# A minibinder against a DUF3106 protein

The target is a DUF3106 domain-containing protein from Gammaproteobacteria, possibly a single domain of it: MKFFGLLLFFIAYTTQVFANDCLYQRFETYANLQVEWQKDFTELIVSKFPELSDVAERNKKQQLALIRQRFVAFSIYLKTSPEKIQRQKAINQWVDLSPEVKEDLSLKYPEFKNALEKVNSFKAMPSHKDGEKLREILRTEIVPSHEFTGRLETFNSNVETLNDGSCR

The starting binder has 68 residues: LDDDVDLDVDDDDDDDDDDDVKILYQFEPGKPHMRIYEVEKGNKRFFLSVYRNKNGDIVVRPFFIFFL

Here is the predicted structure of the unmutated complex.
Amino acid sequence: MKFFGLLLFFIAYTTQVFANDCLYQRFETYANLQVEWQKDFTELIVSKFPELSDVAERNKKQQLALIRQRFVAFSIYLKTSPEKIQRQKAINQWVDLSPEVKEDLSLKYPEFKNALEKVNSFKAMPSHKDGEKLREILRTEIVPSHEFTGRLETFNSNVETLNDGSCR
Amino acid sequence: LDDDVDLDVDDDDDDDDDDDVKILYQFEPGKPHMRIYEVEKGNKRFFLSVYRNKNGDIVVRPFFIFFL
Repeated sequence: MKFFGLLLFFIAYTTQVFANDCLYQRFETYANLQVEWQKDFTELIVSKFPELSDVAERNKKQQLALIRQRFVAFSIYLKTSPEKIQRQKAINQWVDLSPEVKEDLSLKYPEFKNALEKVNSFKAMPSHKDGEKLREILRTEIVPSHEFTGRLETFNSNVETLNDGSCR
Repeated sequence: LDDDVDLDVDDDDDDDDDDDVKILYQFEPGKPHMRIYEVEKGNKRFFLSVYRNKNGDIVVRPFFIFFL
């Protein structure tokens, strides 16, 4: 009886520790894949349309700020409220960042307030003069290309490998 | 992939998350298991990939967000 009780307690404790480390590593890998995607996507745009480098780089920085904001929120929830991580969903939806959630995290956590302020600094900027041109070349030149669709398929496949294992 | 896929874009980085999604363009990427859309939601435009994962779930993943 005592050996079974102690063994069950030890198993439950070690399972929780491994689950948190597994979730952190998996979400960190996801964040890194997103950063690499934004770099590769931006490089593709600039290589074909160097005159759009300024708007493409501004957009990359904005995307990186969004990726960081979500990672900071994930890290907070992993430590404080791991039940709020929506593990049953696809990894891009593990962290709910509704306006209400962002406001709550900003009031409680300076690191999240800092990340949100960075995102908001981009929203406060005036529309870029080349923004519509970038959108048009994405529609007509970049997204239809074989090189792009192959890169996107590879990115999606890499993200899906993060869903193949389970974290206990 | 089904023709009538519901494009539920869960965008957590904006104040207008109750706006309808409107398809602006559907791409034909030459890949039978992946679809690509340009959509509008509120003051944002998204480029999305949509595919079915190993569990049978439909995944809607934005890969570019254009802020107006």

The site is largely helical. Target residues W37, F41, L138, V143, F148 and L152 supply nonpolar surface, R70, R135 and R139 positive charge, and E153, E160 and D164 negative charge. The binder meets them with four strands, their connecting loops and an aspartate-rich N-terminal loop.

Every structure and every verdict on binding here comes from computation, not measurement. Each mutant is built from and compared with the reference, the best design so far, which is initially the starting binder.

## The outer strands and their neighbours

The first mutant is V60D+I65L+F67L. In the binder's fourth strand, V60 grazes target N92, I65 makes a backbone hydrogen bond to target Q63, and F67 rests against target Q62 and L66. The combination is predicted to be neutral. The binder shifts: D60 hydrogen-bonds to target Y30, L65 meets target F41, N59 and L138, and L67 bonds through the backbone to target R135. The new contacts seem to offset the old.

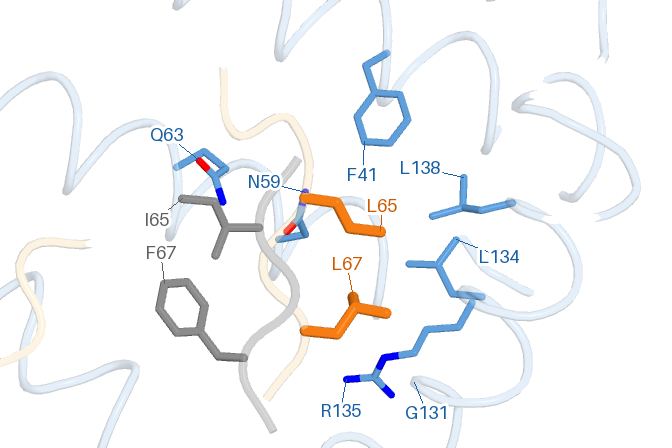
I65L and F67L near target F41, N59, Q63 and R135, with old side chains gray, new ones orange and target residues blue. Throughout, dashed lines are the polar contacts of just the one model drawn; only those that persist from model to model count as bonds in the text.

F27Y+R61Y alters both outer strands. F27, in the first, covers target R139, V143 and P144, while R61 hydrogen-bonds to target N156, touches V159 and pairs with E160. The modelled interaction is about unchanged. Y27 keeps V143 and P144, and Y61 lies against target W37 and F155, where aromatic packing may compensate for the lost salt bridge.

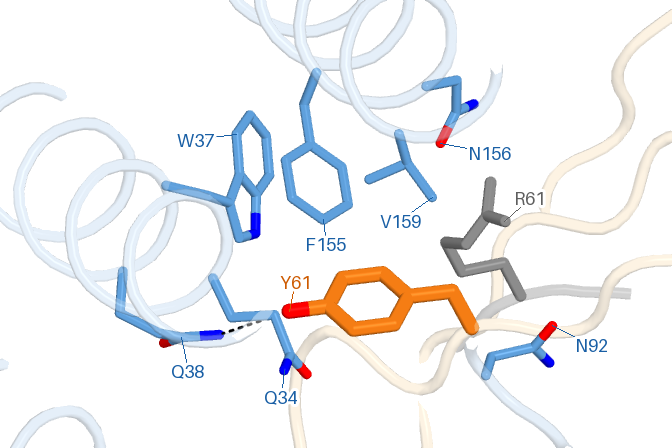
R61Y among target W37, F155, N156 and V159.

F27V+E38P changes F27 again, along with the second-strand glutamate that forms salt bridges to target R135 and R139. The modelled interaction gets much weaker. V27 still reaches target V143 and P144, but P38 has no stable partner. Proline removes the charge and a backbone NH, so it probably costs both ion pairing and strand regularity.

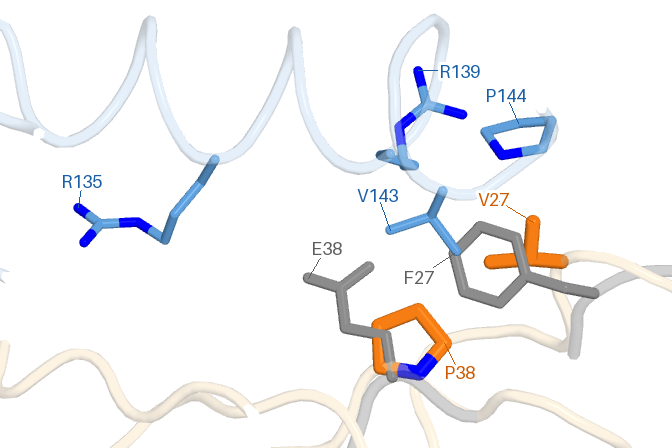
F27V and E38P beside target R135, R139, V143 and P144.

In D17E+F63L, loop residue D17 brushes target S98 and P99, while fourth-strand F63 contacts target W37, F148 and L152 and bonds to W37 through the backbone. The pair is predicted to be deleterious. L63 loses W37, suggesting that leucine is too small for this aromatic patch. E17 reaches target P99 but nears the like-charged E100, another possible cost.

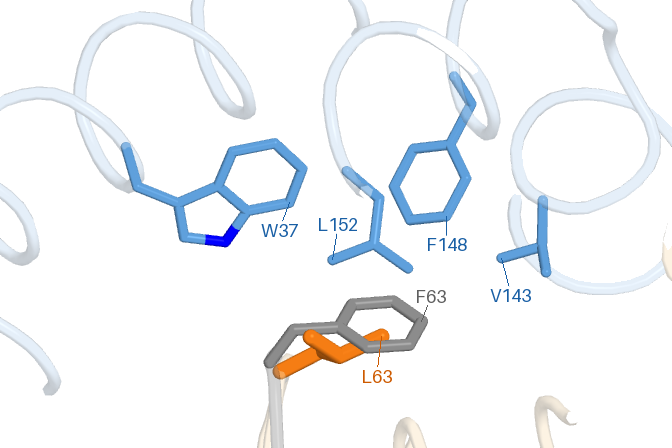
F63L facing target W37, F148 and L152.

F27Y+P32K+H33D combines the tyrosine at the target's R139–P144 patch with swaps in the following loop, where P32 has no lasting contact and H33 hydrogen-bonds to target E153. These swaps are predicted to be tolerated, with no gain. Y27 adds a hydrogen bond to the backbone of target P144, while neither K32 nor D33 engages the target. The histidine's bond appears dispensable.

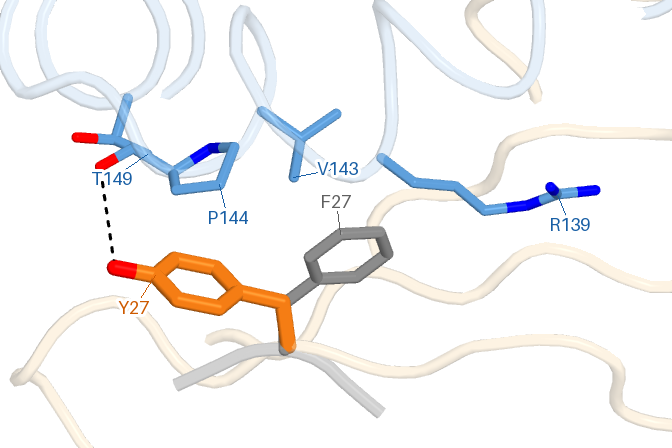
F27Y near target R139, V143 and P144.

## The third strand and the C-terminal end

R45S+F47H+S49P rewrites the third strand. R45 lies against target R135 despite their like charges, F47 contacts target R135, L138 and V143, and S49 touches target L152 and hydrogen-bonds to N156. The prediction is severely damaging, and the model cannot place the binder reliably. A polar replacement for F47 and a mid-strand proline are both plausible causes.

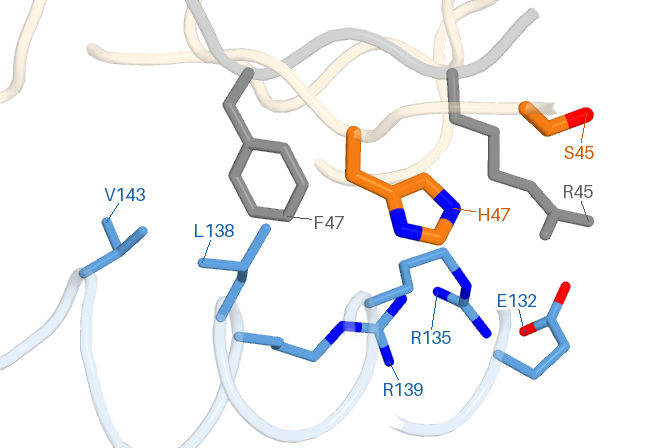
R45S and F47H laid onto the earlier pose, near target R135, L138 and V143.

H33D+F66Y+L68V again replaces the histidine bonded to target E153. At the C-terminal end, F66 sits against target G131 and R135, and L68 skims target S127 and E132. The result is predicted to be neutral. D33 is unpartnered, Y66 retains R135 and V68 only skims S127, so this edge seems to have some latitude.

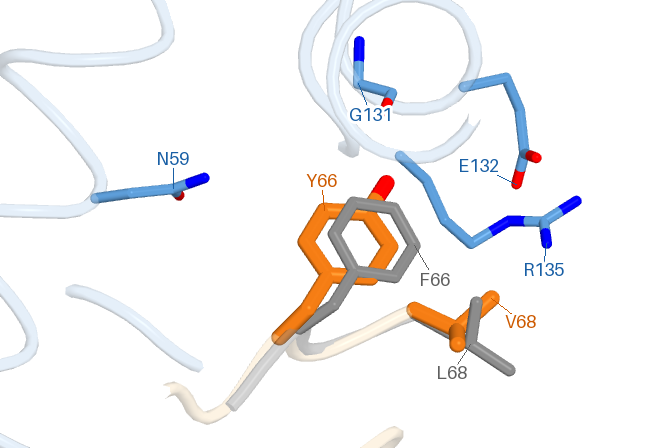
F66Y and L68V near target G131, E132 and R135.

D15L+F27M replaces a loop aspartate in faint contact with target P99 and the ring over target R139, V143 and P144. Here the modelled interaction gets weaker. L15 finds no partner, M27 loses P144, and binder F66 and F67 each give up some packing. These small changes do not single out a cause.

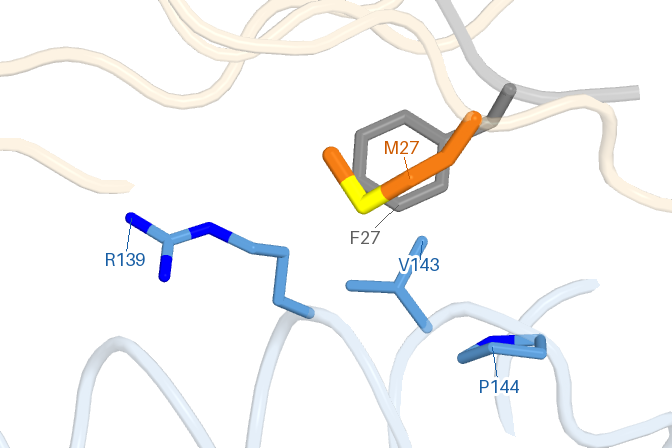
F27M beside target R139, V143 and P144.

K31E+F63H+I65A involves the loop lysine paired with target E153, the ring against target W37, F148 and L152, and the residue whose backbone bonds to target Q63. It is predicted to be damaging. The binder moves, with E31 hydrogen-bonding to target H146, H63 lying against target L152 and F155, and A65 keeping the backbone bond. Charge reversal and a more polar ring may both contribute.

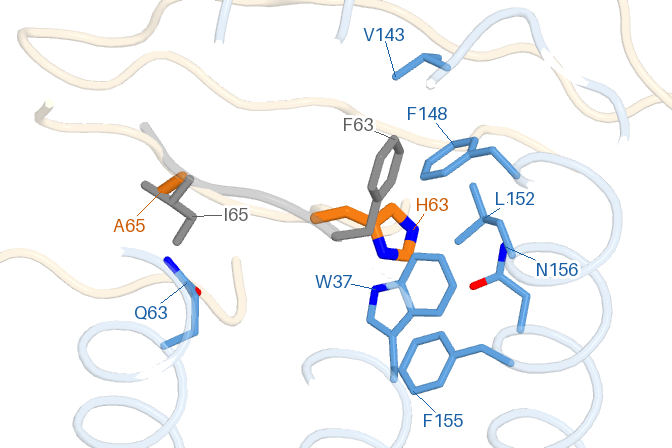
F63H and I65A near target W37, Q63, L152 and F155.

## Across the face of the sheet

F27V+F47Y+R61Y alters the two rings flanking target V143 and the arginine paired with target E160. The modelled interaction weakens. V27 keeps only V143, Y47 loses target R135, and Y61 moves to target Y30, Q34, N92 and F155. Binder E38 also loses its bridge to target R139. Since R61Y was tolerated earlier, looser packing at 27 and 47 is the likelier explanation.

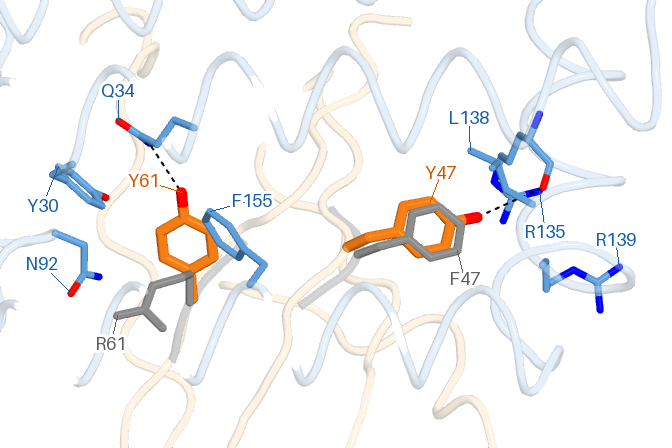
F47Y and R61Y with target Y30, Q34, R135, L138 and F155.

In I36T+E38I+F67N, second-strand I36 touches target V143 and L152, E38 pairs with target R135 and R139, and F67 meets target Q62 and L66. The set is predicted to be highly deleterious, leaving no trustworthy binding arrangement. Each swap inverts the local chemistry, putting polar groups at packing sites and a hydrocarbon beside the arginines, so any could be responsible.

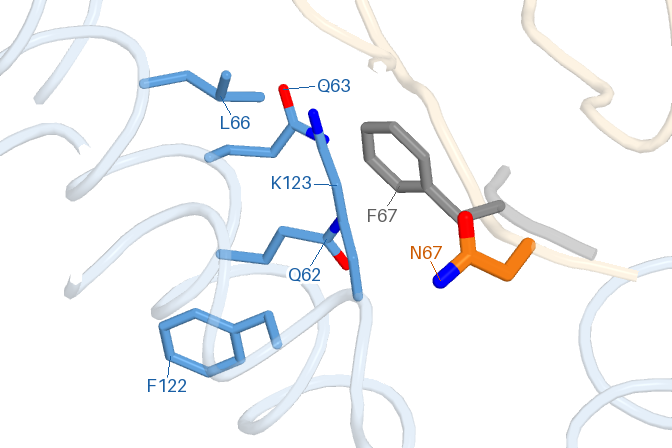
F67N near target Q62, Q63 and L66.

D13Y+F47Q+Y51K starts from D13 against target L66, F47 against target R135, L138 and V143, and third-strand Y51, which lies along target N156 and E160 and hydrogen-bonds to the latter. The modelled interaction becomes far weaker, and the binder's position is uncertain. Stripping two rings from one strand may remove too much packing surface.

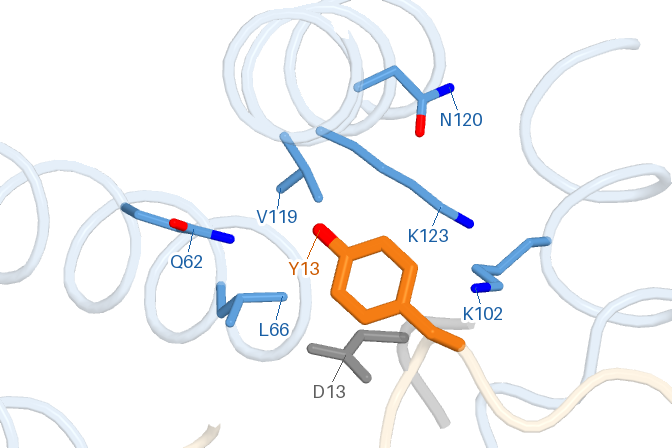
D13Y near target Q62, L66, K102 and K123.

F27M+R45T+I65Q changes the ring over target R139, the arginine beside target R135 and the isoleucine at target Q63. It is predicted to be very damaging. The binder repositions, leaving M27 barely reaching target E153 and Q65 only grazing target N59, Q62 and Q63. T45 still touches R135. Any relief of charge repulsion is apparently outweighed by lost contacts.

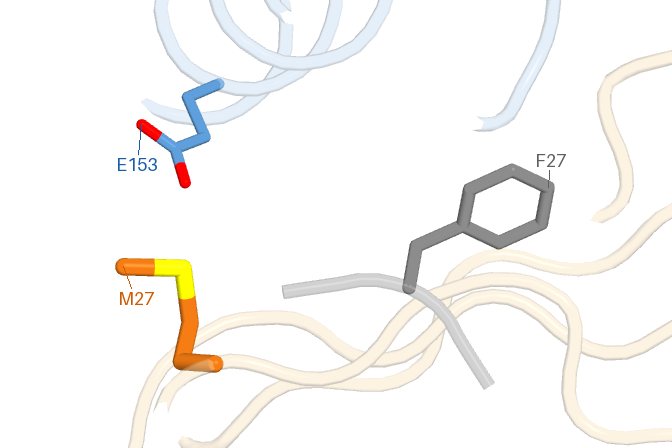
F27M and target E153, with the old binder laid onto the new pose.

## Along the helix bearing N156 and E160

In D10N+S49H+Y51T, loop residue D10 brushes target Q93, S49 bonds to target N156, and Y51 covers N156 and E160. The swaps are predicted to be deleterious. N10 remains peripheral and H49 keeps the hydrogen bond, but T51 no longer holds any contact. Threonine is probably too short to replace the ring.

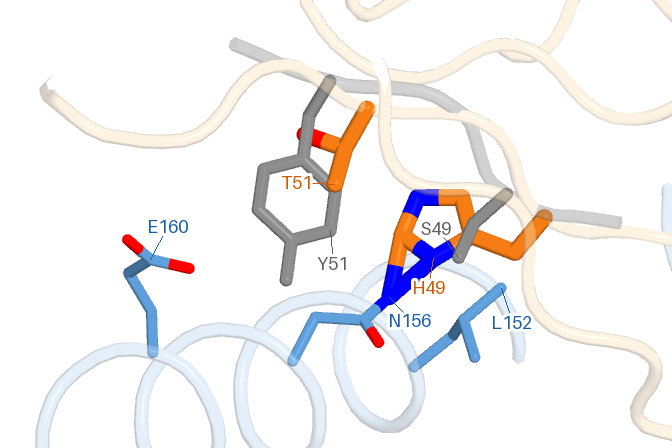
S49H and Y51T facing target L152, N156 and E160.

F47I+V59Y exchanges the ring against target R135, L138 and V143 and a fourth-strand valine that just reaches target N92 and E160. The modelled interaction gets weaker. Y59 gains packing and hydrogen bonds to target E160 and N163, yet I47 retains only L138. Added contacts at the rim seemingly cannot repay the loss at 47.

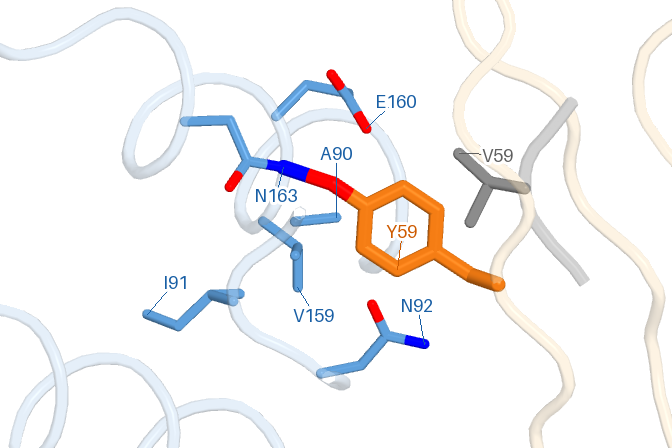
V59Y among target A90, N92, E160 and N163.

## The loops and the strand edges

G30P+F66M replaces a loop glycine with no steady partner and the ring against target G131 and R135. The modelled interaction gets stronger, and this mutant becomes the reference. P30 takes over the contact with target T149 from binder P29, while M66 keeps both partners and adds target L134. Proline may stiffen the loop, and flexible methionine may fit the helix better, though neither is tested alone.

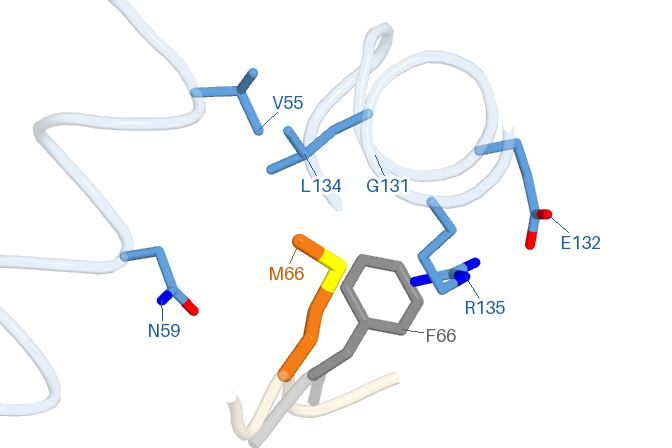
F66M beside target G131, L134 and R135.

In D12Y+F64Y, loop residue D12 holds target R70 by a salt bridge and a backbone hydrogen bond, and fourth-strand F64 nestles among target F41, N59, L134 and L138. The pair is predicted to be neutral and is not carried forward. Y12 exchanges the salt bridge for contact with target L66, while Y64 loses L134 and hydrogen-bonds to N59. These trades appear to cancel.

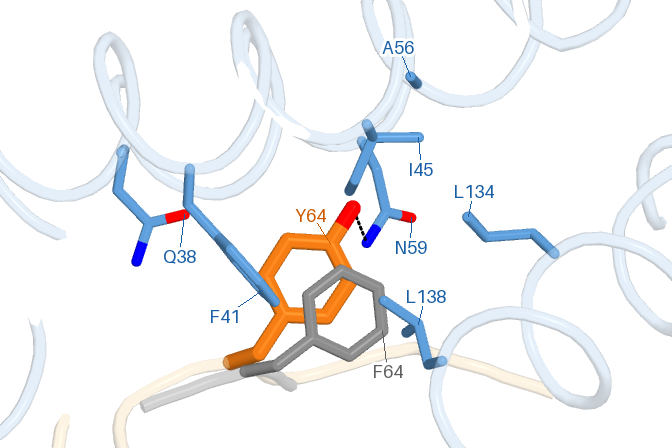
F64Y among target F41, N59, L134 and L138.

D10H+P32K+Y51F involves D10, which grazes target N92 and Q93, the unengaged P32, and Y51, which is hydrogen-bonded to target E160. The combination is predicted to be beneficial, making it the new reference. H10 settles against Q93, K32 remains free, and F51 keeps the packing along target N156 and E160. The ring therefore seems to matter more than its hydroxyl, although the gain may arise elsewhere.

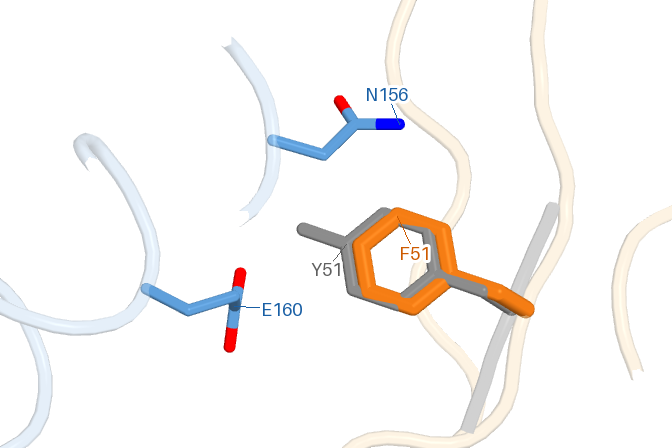
Y51F against target N156 and E160.

In Y25R+F27L+P29N, first-strand Y25 leans on target R139, F27 touches R139 and V143, and P29 now lacks a stable partner. The swaps are predicted to be advantageous, and all are kept. L27 preserves both contacts, N29 reaches target T149, and binder P30 spreads onto target P144, S145 and H146. Better seating of the loop may explain the gain, even though R25 sits beside the like-charged R139.

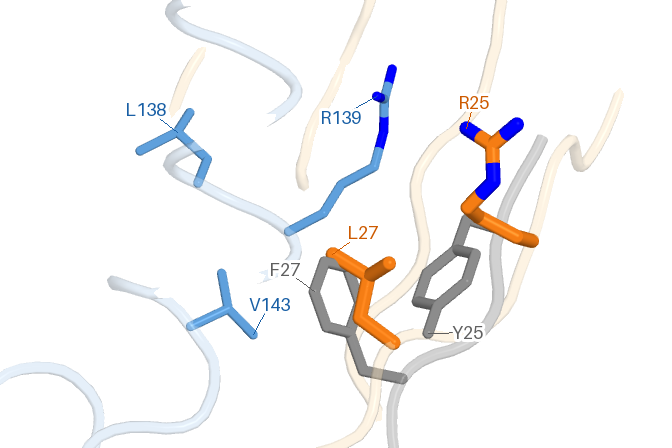
Y25R and F27L near target L138, R139 and V143.

## The whole interface

This last mutant is the best overall. It carries D10H+Y25R+F27L+P29N+G30P+P32K+Y51F+F66M, and its confidently modelled interaction is much stronger than that of the starting binder.

Its sequence is: LDDDVDLDVHDDDDDDDDDDVKILRQLENPKKHMRIYEVEKGNKRFFLSVFRNKNGDIVVRPFFIMFL

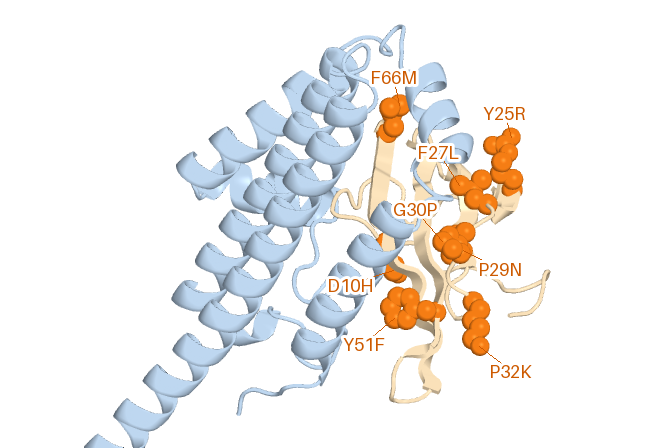
The final complex, with the target pale blue, the binder pale orange and side chains that differ from the start as orange spheres.

Because swaps always come in groups, preferences at single positions are inferences. The predictions favor a hydrophobic centre, with binder F63 against target W37, F148 and L152, binder F47 against target R135 and L138, and an aromatic ring at 64 by target F41 and L138. Every mutant that replaces F47 or F63 is predicted to bind more weakly.

Around this centre they favor a ring at binder position 51 along target N156 and E160, methionine at 66 by target L134, and a loop with P30 against target P144 to T149. Position 27 accepts leucine, phenylalanine or tyrosine, whereas valine and methionine appear only in mutants with weaker modelled binding. They also favor keeping binder E38 opposite target R139 and binder K31 opposite target E153, while the charges at 12 and 61 look replaceable.

The changes to avoid, on these predictions, are prolines within the strands, loss of the rings at 47, 51 or 63, and polar side chains at 36, 65 or 67.